# A minibinder against a Demequina endonuclease domain-containing protein

The target, an endonuclease domain-containing protein from Demequina: MLAWFTEGATSALEVRAKHETFVGTRFKDFEWQAEIPLVRRKVRVDMLHRKAQLVIELDGDAYHSTRTDREADRDRQNALVASGFTVLRFGWHDIVDHPQWCRDQVNNAILHRLSRARSQ

The starting binder, 67 residues long: GEEYLVTAFLFDEDYNELARSRVRAPSPNVTVTLTYDGREYEITNATYYEEDDGYRAYLMIEPDDAQ

Co-folded model of the target and the binder:
């Protein structure tokens, strides 16, 4: 029961983010539930802007993380960062209470990374 | 007093830079007004970027803003 509700809460966060928070032209190039091939592994992420190498993770509930889950999550994020990705994480509080701030942070990250890629 | 250098950028939906403007302000929490193609844009929420050692703010124009 609790595990099922936890999965439902994570789904609700992702549904809200996809259909309410990160909508419109500014977010048109995101892939959802995307796989990224890294050197020795593939990782699946909630949102990927492939051109900007930007990953967005929607962290719905730390309650239900085990130590093993947290260690695997940290290792996955470290692999992404080491491969040149920027990773932003948003929780329930961020998405529900500060949606415009989330939109601004993501939009800034897209444009900042693409502006740097072109000037180098 | 101390001044902050804030660079504001305007982009189109294809990620091309259309314009930029730089201002000096007593706080990085400023609105930068940028004129492009006869229109004014207000760009806010500057963020410090360590790799640039500076404050930057970005805005993408909406494709349907033209009337």
């Amino acid at each position: 029961m609790l595990a099922w509700f936890t999965e439902g809460a994570t789904s609700a966060l992702e549904v809200r983010a996809k259909h309410e928070t990160f909508v419109g032209t500014r977010f048109k190039d995101f892939e959802w539930q995307a796989e990224i091939p890294l050197v020795r592994r593939k990782v699946r992420v909630d949102m990927l802007h492939r051109k900007a190498q930007l990953v967005i993770e929607l962290d719905g509930d730390a309650y239900h993380s085990t130590r093993t889950d947290r260690e695997a999550d940290r290792d996955r994020q470290n692999a992404l960062v080491a491969s040149g990705f920027t990773v932003l994480r948003f929780g329930w509080h961020d998405i529900v209470d500060h949606p415009q701030w989330c939109r601004d942070q993501v939009n800034n990250a897209i444009l900042h990374r693409l502006s740097r890629a072109r000037s180098q | 007093g101390e001044e902050y250098l804030v660079t504001a950028f305007l982009f189109d939906e294809d990620y091309n830079e259309l314009a930029r403007s730089r201002v000096r302000a007593p706080s990085p929490n400023v609105t930068v007004t940028l004129t492009y193609d006869g229109r004014e844009y207000e760009i806010t929420n500057a963020t410090y970027y360590e790799e640039d050692d500076g404050y930057r703010a970005y805005l993408m124009i909406e494709p349907d803003d033209a009337q």

The site centred on a target helix bearing Asp104, Asn108, Leu111, His112, Ser115 and Arg116, beside a loop bearing Thr25, Arg26, Lys28 and Asp29. The binder met it with strands and their adjoining loops. All structures and outcomes here were computed, not measured.

Every edit was to the binder, and each variant was compared with its parent, the best design up to that point.

## The loop contacts

The first variant combined phenylalanine 11 to tyrosine with glutamate to aspartate at 50, 51 and 62. It was predicted to bind better and became the parent. In its loop, Asp51 kept the hydrogen bond to target His112 and added a salt bridge and backbone hydrogen bond with Arg116. That was a plausible gain, though no edit was isolated. Tyr11 still packed against target Leu111 but left Ser115, Asp50 made no steady contact, and position 62 lost its salt bridge to target Arg26.

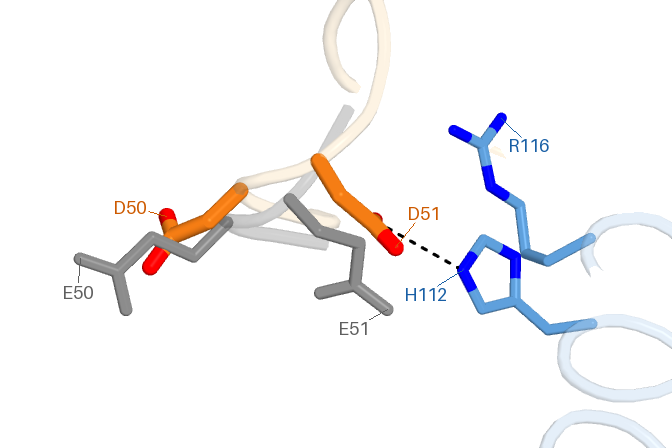
Glutamates 50 and 51 to aspartate near target His112 and Arg116, with old side chains gray, new ones orange and target residues blue. Throughout, dashed lines are the polar contacts of just the one model drawn; the text goes by what most predictions agree on, which may be fewer bonds.

With glutamate 13, asparagine 45 and aspartate 62 each to tyrosine, plus methionine 60 to histidine, predicted binding fell sharply. No reliable pose emerged. In the parent, Asn45 had hydrogen-bonded to target Asp104 and Asn108, and Met60 had lain against Arg26 and Leu111.

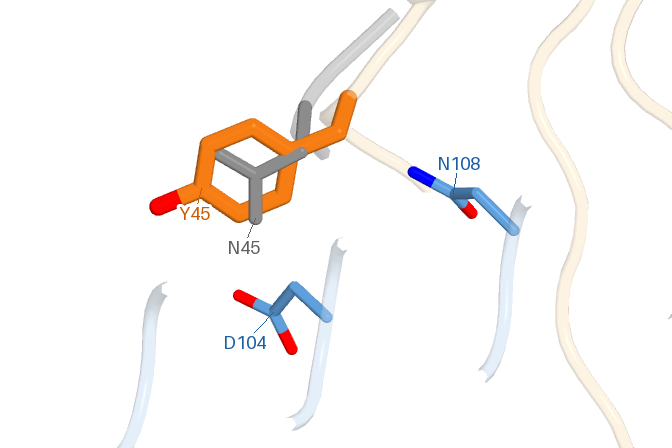
Asparagine 45 to tyrosine, with target Asp104 and Asn108.

For tyrosine 49 to isoleucine, aspartate 51 to glycine, aspartate 52 to glutamine and isoleucine 61 to methionine, modelled binding deteriorated badly. The binder could not be placed confidently. The edits removed the carboxylates paired with target Arg116 and a ring resting on His112.

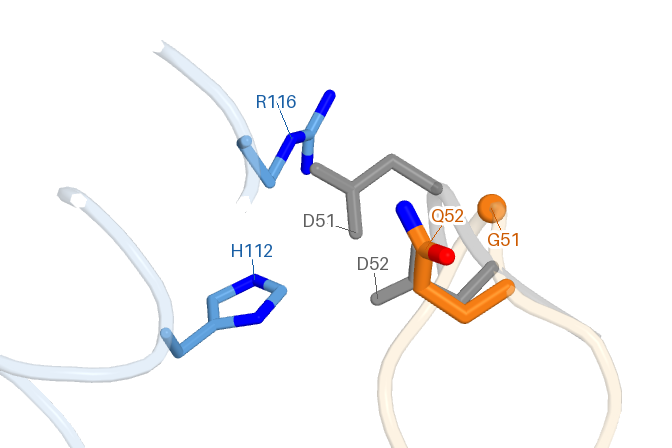
Aspartate 51 to glycine and aspartate 52 to glutamine, with target His112 and Arg116.

## The helix face and its flanks

The complex carrying glutamate 13 to glutamine, tyrosine 49 to lysine, tyrosine 58 to leucine and aspartate 64 to glutamate was predicted to be less tight. Tyr58, on a strand, had packed against target Asn108, Leu111 and His112 and hydrogen-bonded to His112 and Ser115. Leucine kept only the packing on Leu111 and His112, Lys49 found no steady partner, and the pose shifted.

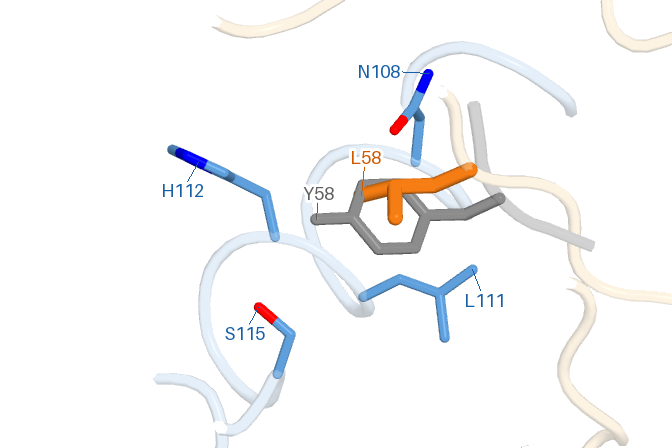
Tyrosine 58 to leucine, with target Asn108, Leu111, His112 and Ser115.

Threonine 7 to serine, tyrosines 11 and 15 to phenylalanine and methionine 60 to leucine gave a variant expected to bind much less strongly. Lacking a hydroxyl, loop residue Phe15 kept its packing against target Ile110 and Leu114 but lost the hydrogen bonds to Asp29 and His49. Leu60 lost the backbone hydrogen bond to target Arg26, and binder Asn45 also let go, so the blame could be shared.

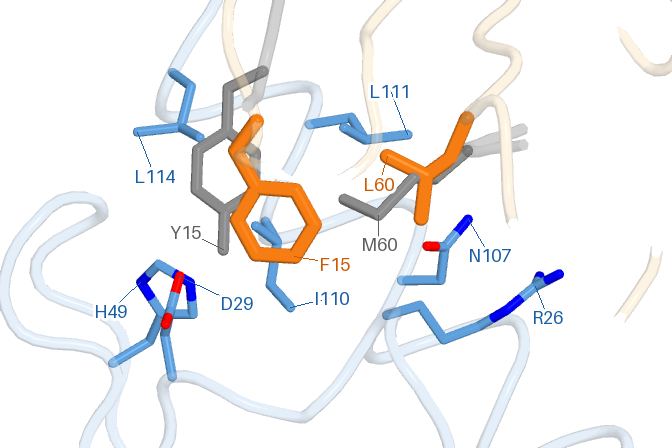
Tyrosine 15 to phenylalanine and methionine 60 to leucine, with target Arg26, Asp29, His49, Ile110, Leu111 and Leu114.

Asparagine 16 to aspartate, alone, weakened the modelled interface. A loop hydrogen bond to target Arg118 became a salt bridge, so the contacts did not explain the loss.

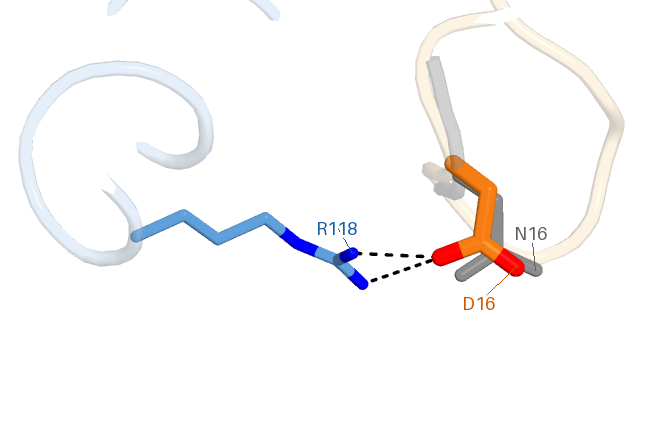
Asparagine 16 to aspartate, with target Arg118.

Glutamate 13 to proline, aspartate 51 to glutamate, tyrosine 58 to histidine and proline 63 to alanine were predicted to leave the binder far less able to bind. No dependable pose was found. The edits touched both the helix contacts and the residues resting on target Thr25.

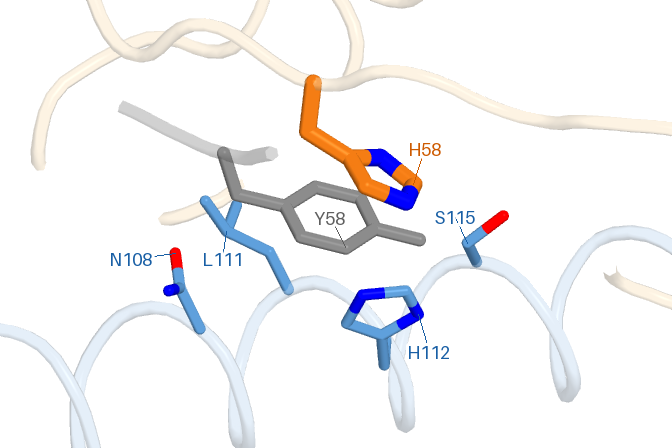
Tyrosine 58 to histidine, with target Asn108, Leu111, His112 and Ser115.

## Beside target Arg116 and Arg26

With aspartate 52 to valine, predicted binding rose, and this variant became the parent. The loop residue gave up its salt bridge to target Arg116 and packed against both His112 and Arg116. With binder Asp51 already pairing with that arginine, nonpolar cover was perhaps worth more than another charge. Elsewhere, binder Asp14 and Asp62 gained salt bridges to target Lys28 and Arg26, respectively.

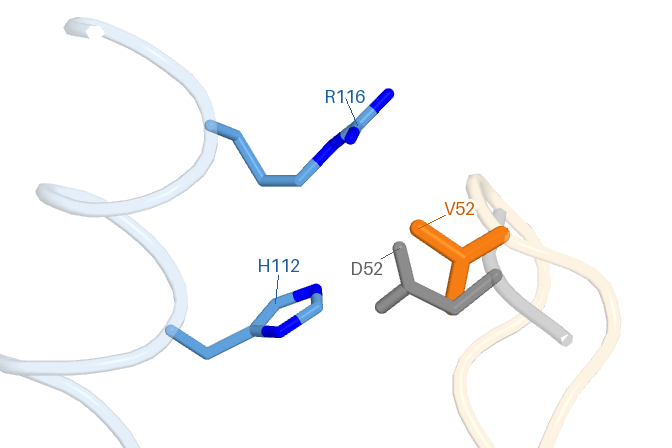
Aspartate 52 to valine, with target His112 and Arg116.

On returning aspartate 62 to glutamate, modelled binding deteriorated greatly. Both residues packed against target Arg26 and formed a salt bridge with it, so the local contacts offered no explanation. Farther away, binder Tyr49 and Asp51 lost their contacts with target His112, and Asp14 its bridge to Lys28.

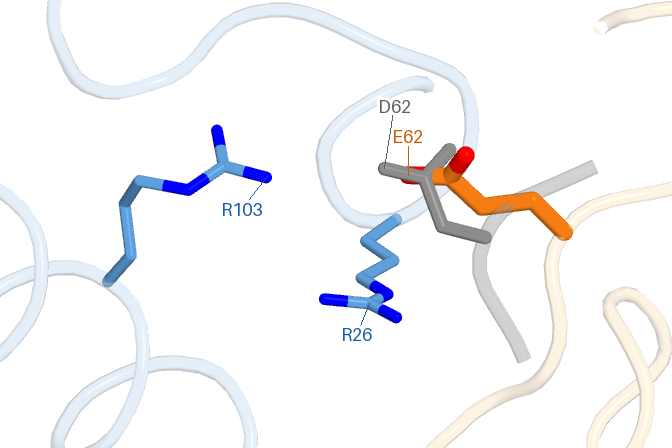
Aspartate 62 to glutamate, with target Arg26 and Arg103.

## Around target Leu111 and His112

The complex with glutamate 13 to valine, tyrosine 49 to phenylalanine, tyrosine 58 to tryptophan and aspartate 64 to proline was computed to bind less tightly. Trp58 covered the same helix residues and gained a backbone hydrogen bond to target Asn108, but lost the bonds to His112 and Ser115. Pro64 dropped the hydrogen bonding to target Thr25, and binder Val52 lost its packing.

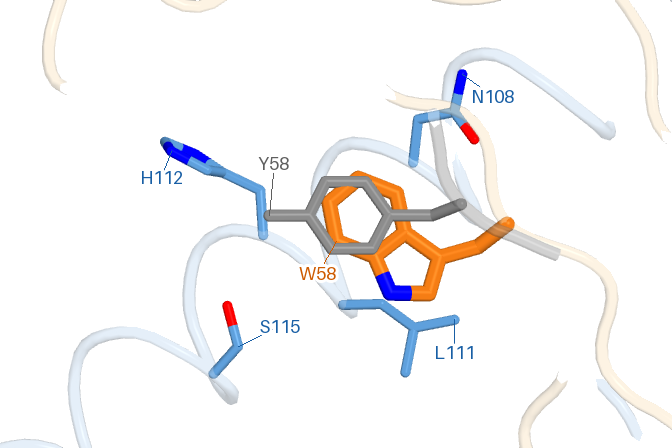
Tyrosine 58 to tryptophan, with target Asn108, Leu111, His112 and Ser115.

Tyrosine 58 to histidine, now on its own, was expected to bind less strongly. The smaller ring still touched target Leu111 and His112, but lost the packing on Asn108 and the hydrogen bonds to His112 and Ser115. Tyrosine's reach and hydroxyl therefore seemed to matter.

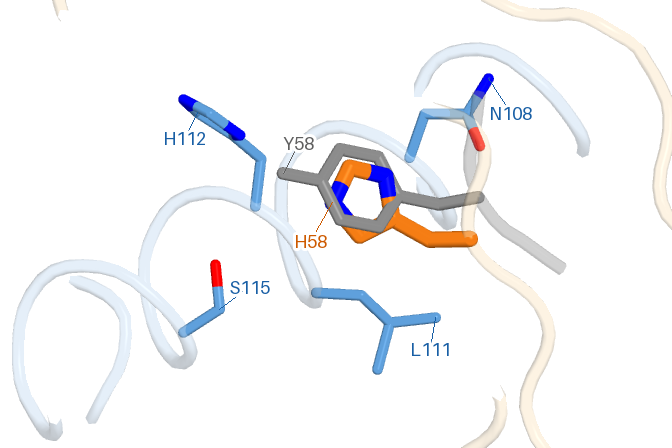
Tyrosine 58 to histidine, with target Asn108, Leu111, His112 and Ser115.

Glutamate 13 to methionine, tyrosine 15 to phenylalanine, aspartate 51 to glutamate and aspartate 64 to glycine severely weakened the predicted interface. The binder had no trustworthy placement. Each edited position had hydrogen-bonded to the target, and none could be singled out.

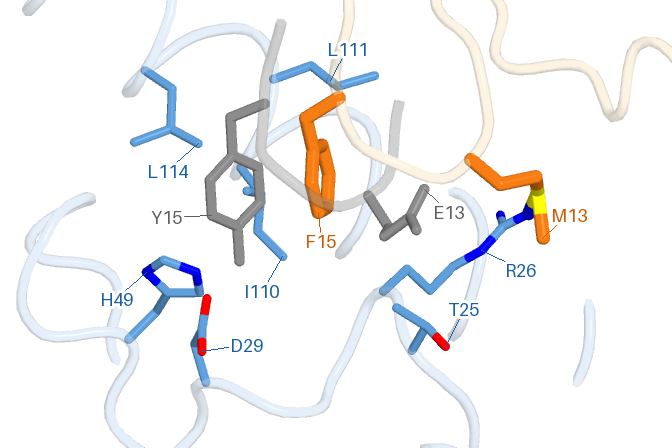
Tyrosine 15 to phenylalanine and glutamate 13 to methionine, with target Thr25, Asp29, His49, Ile110 and Leu114.

Tyrosine 11 to methionine, tyrosine 15 to glutamate, tyrosine 49 to phenylalanine and aspartate 51 to methionine were predicted to leave the binder less able to bind. The pose shifted, and Glu15 found a salt bridge to target Lys51 while losing the bonds to Asp29 and His49. Met11 left target Leu111 for Ser115, and Met51 made no steady contact.

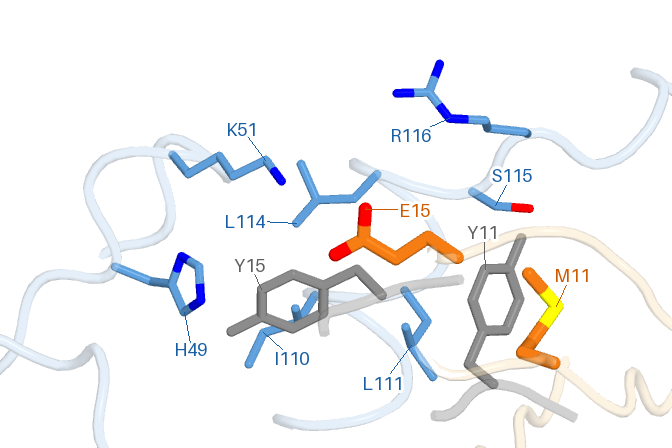
Tyrosine 15 to glutamate and tyrosine 11 to methionine, with target His49, Lys51, Leu111, Leu114 and Ser115.

With tyrosine 58 to methionine alone, predicted binding dropped steeply. Methionine preserved the packing against target Asn108, Leu111 and His112, but not the hydrogen bonds to His112 and Ser115. Filling the space was apparently not enough, though these contacts did not explain why the loss exceeded histidine's.

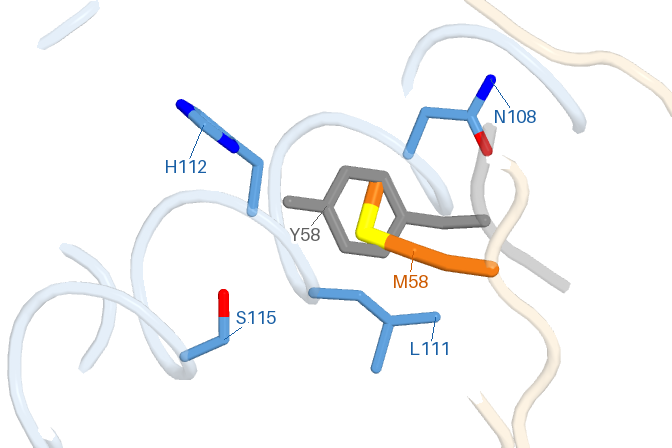
Tyrosine 58 to methionine, with target Asn108, Leu111, His112 and Ser115.

## The end of the helix and neighbouring contacts

For aspartate 51 to asparagine, modelled binding declined. The similarly sized amide kept the hydrogen bond to target His112 and the packing on Arg116, but could not form the salt bridge. That suggested the charge itself was useful here.

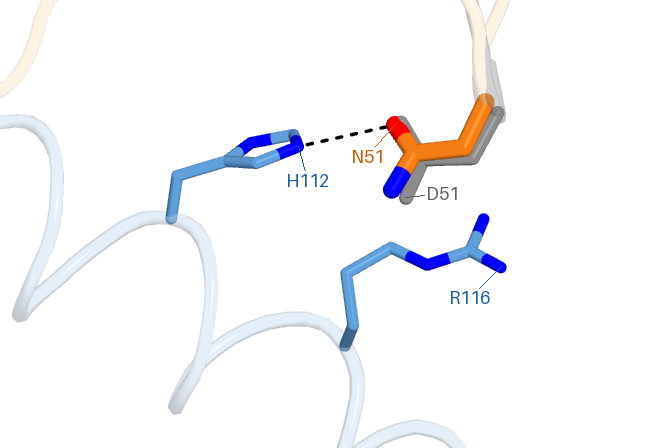
Aspartate 51 to asparagine, with target His112 and Arg116.

The complex with tyrosine 11 to valine, tyrosine 58 to leucine, methionine 60 to phenylalanine and aspartate 64 to asparagine was predicted to be far less tight. Its pose was too uncertain to interpret. The parent's Tyr11, Tyr58 and Met60 had all packed against target Leu111, so that patch may have been disrupted.

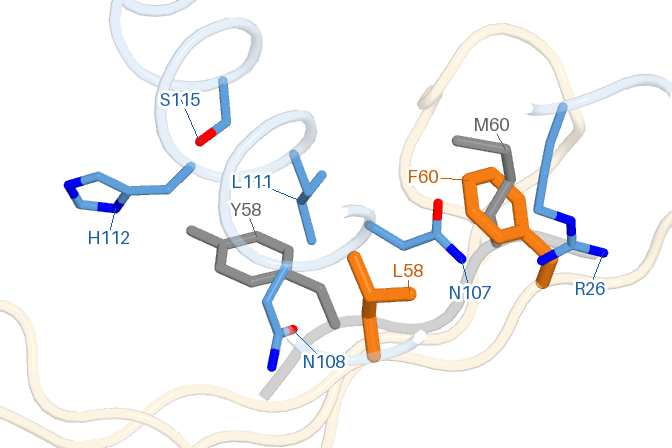
Tyrosine 58 to leucine and methionine 60 to phenylalanine, with target Arg26, Asn108, Leu111, His112 and Ser115.

Glutamate 13 to tyrosine, aspartate 51 to tryptophan, tyrosine 58 to serine and isoleucine 61 to glutamate gave a variant expected to bind much more weakly. Again no pose was convincing. Serine has a hydroxyl but little of tyrosine's reach, and tryptophan offers target Arg116 no negative charge.

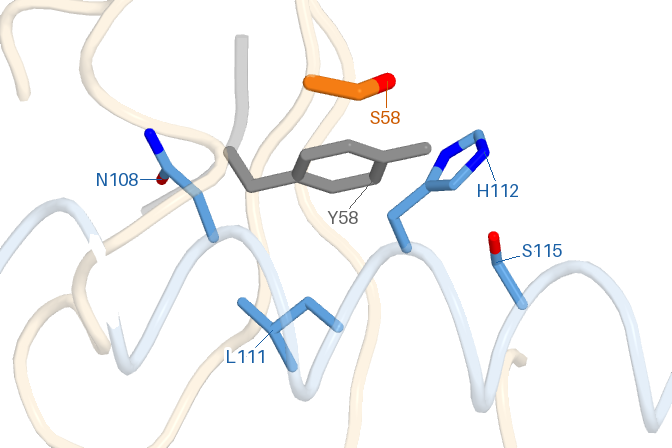
Tyrosine 58 to serine, laid onto the parent's pose, with target Asn108, Leu111, His112 and Ser115.

Valine 52 to glutamate weakened the computed interface. It restored a salt bridge to target Arg116 but gave up the packing on His112. As with the original aspartate, an acid here seemed less useful than nonpolar contact.

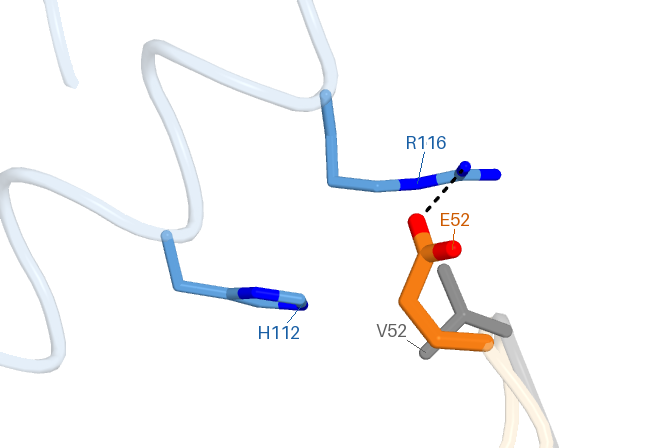
Valine 52 to glutamate, with target His112 and Arg116.

Tyrosine 11 to valine, asparagine 16 to arginine, tyrosine 49 to histidine and leucine 59 to tyrosine were predicted to leave the binder much less able to bind. Val11 and His49 kept their packing against target Leu111 and His112, respectively. However, Arg16 brought a positive charge close to target Arg118, and binder Glu13 and Asp14 lost their hold on the target loop.

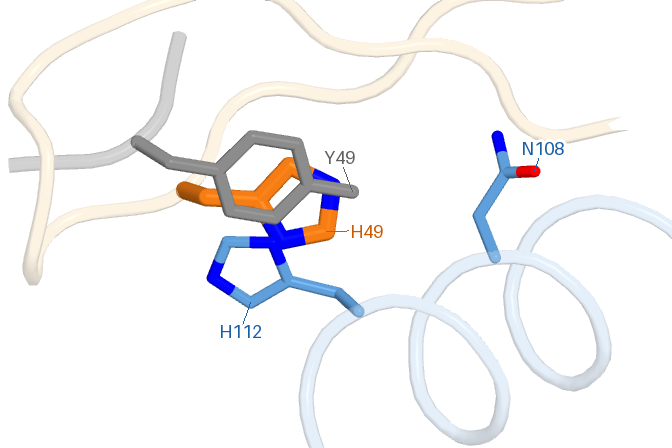
Tyrosine 49 to histidine, with target Asn108 and His112.

## The final complex

The best design was the aspartate 52 to valine variant, which also carried Tyr11, Asp50, Asp51 and Asp62. It had a confidently modelled interface and was predicted to bind far better than the starting binder.

Its sequence: GEEYLVTAFLYDEDYNELARSRVRAPSPNVTVTLTYDGREYEITNATYYDDVDGYRAYLMIDPDDAQ

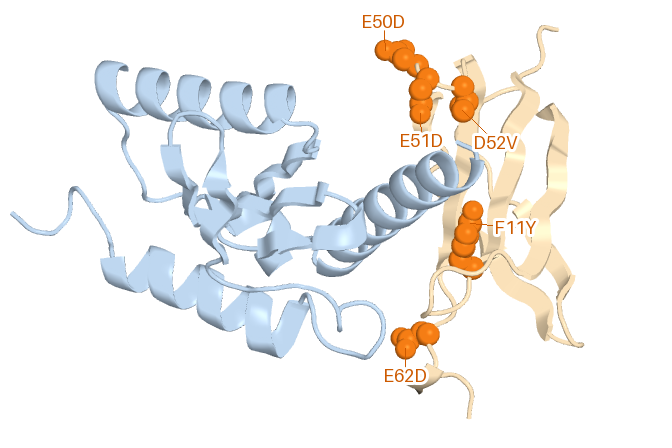
The final complex, with the target pale blue, the binder pale orange and side chains that differ from the start as orange spheres.

## What this target wants

The predictions favor a binder that packs around target Leu111 and His112 and adds well-placed polar contacts. Single edits supported tyrosine at 58, which both packs and hydrogen-bonds to the helix, a negative charge at 51 for target Arg116, and nonpolar valine at 52. They also favored aspartate over glutamate at 62, facing target Arg26, and asparagine over aspartate at 16, for reasons that remained unclear.

Other preferences rest on modelled contacts and combined edits. These favor keeping Tyr15, with its ring against target Ile110 and Leu114 and its hydroxyl toward Asp29 and His49. They also favor Tyr11 and Met60 over target Leu111, Tyr49 on His112, Asn45 at Asp104, and Glu13, Asp14 and Asp64 along the target loop.

The predictions argue against replacing Tyr58, neutralizing Asp51, putting an acid at 52 or changing several established contacts at once. An extra salt bridge, even on this arginine-rich surface, was no guarantee of better predicted binding.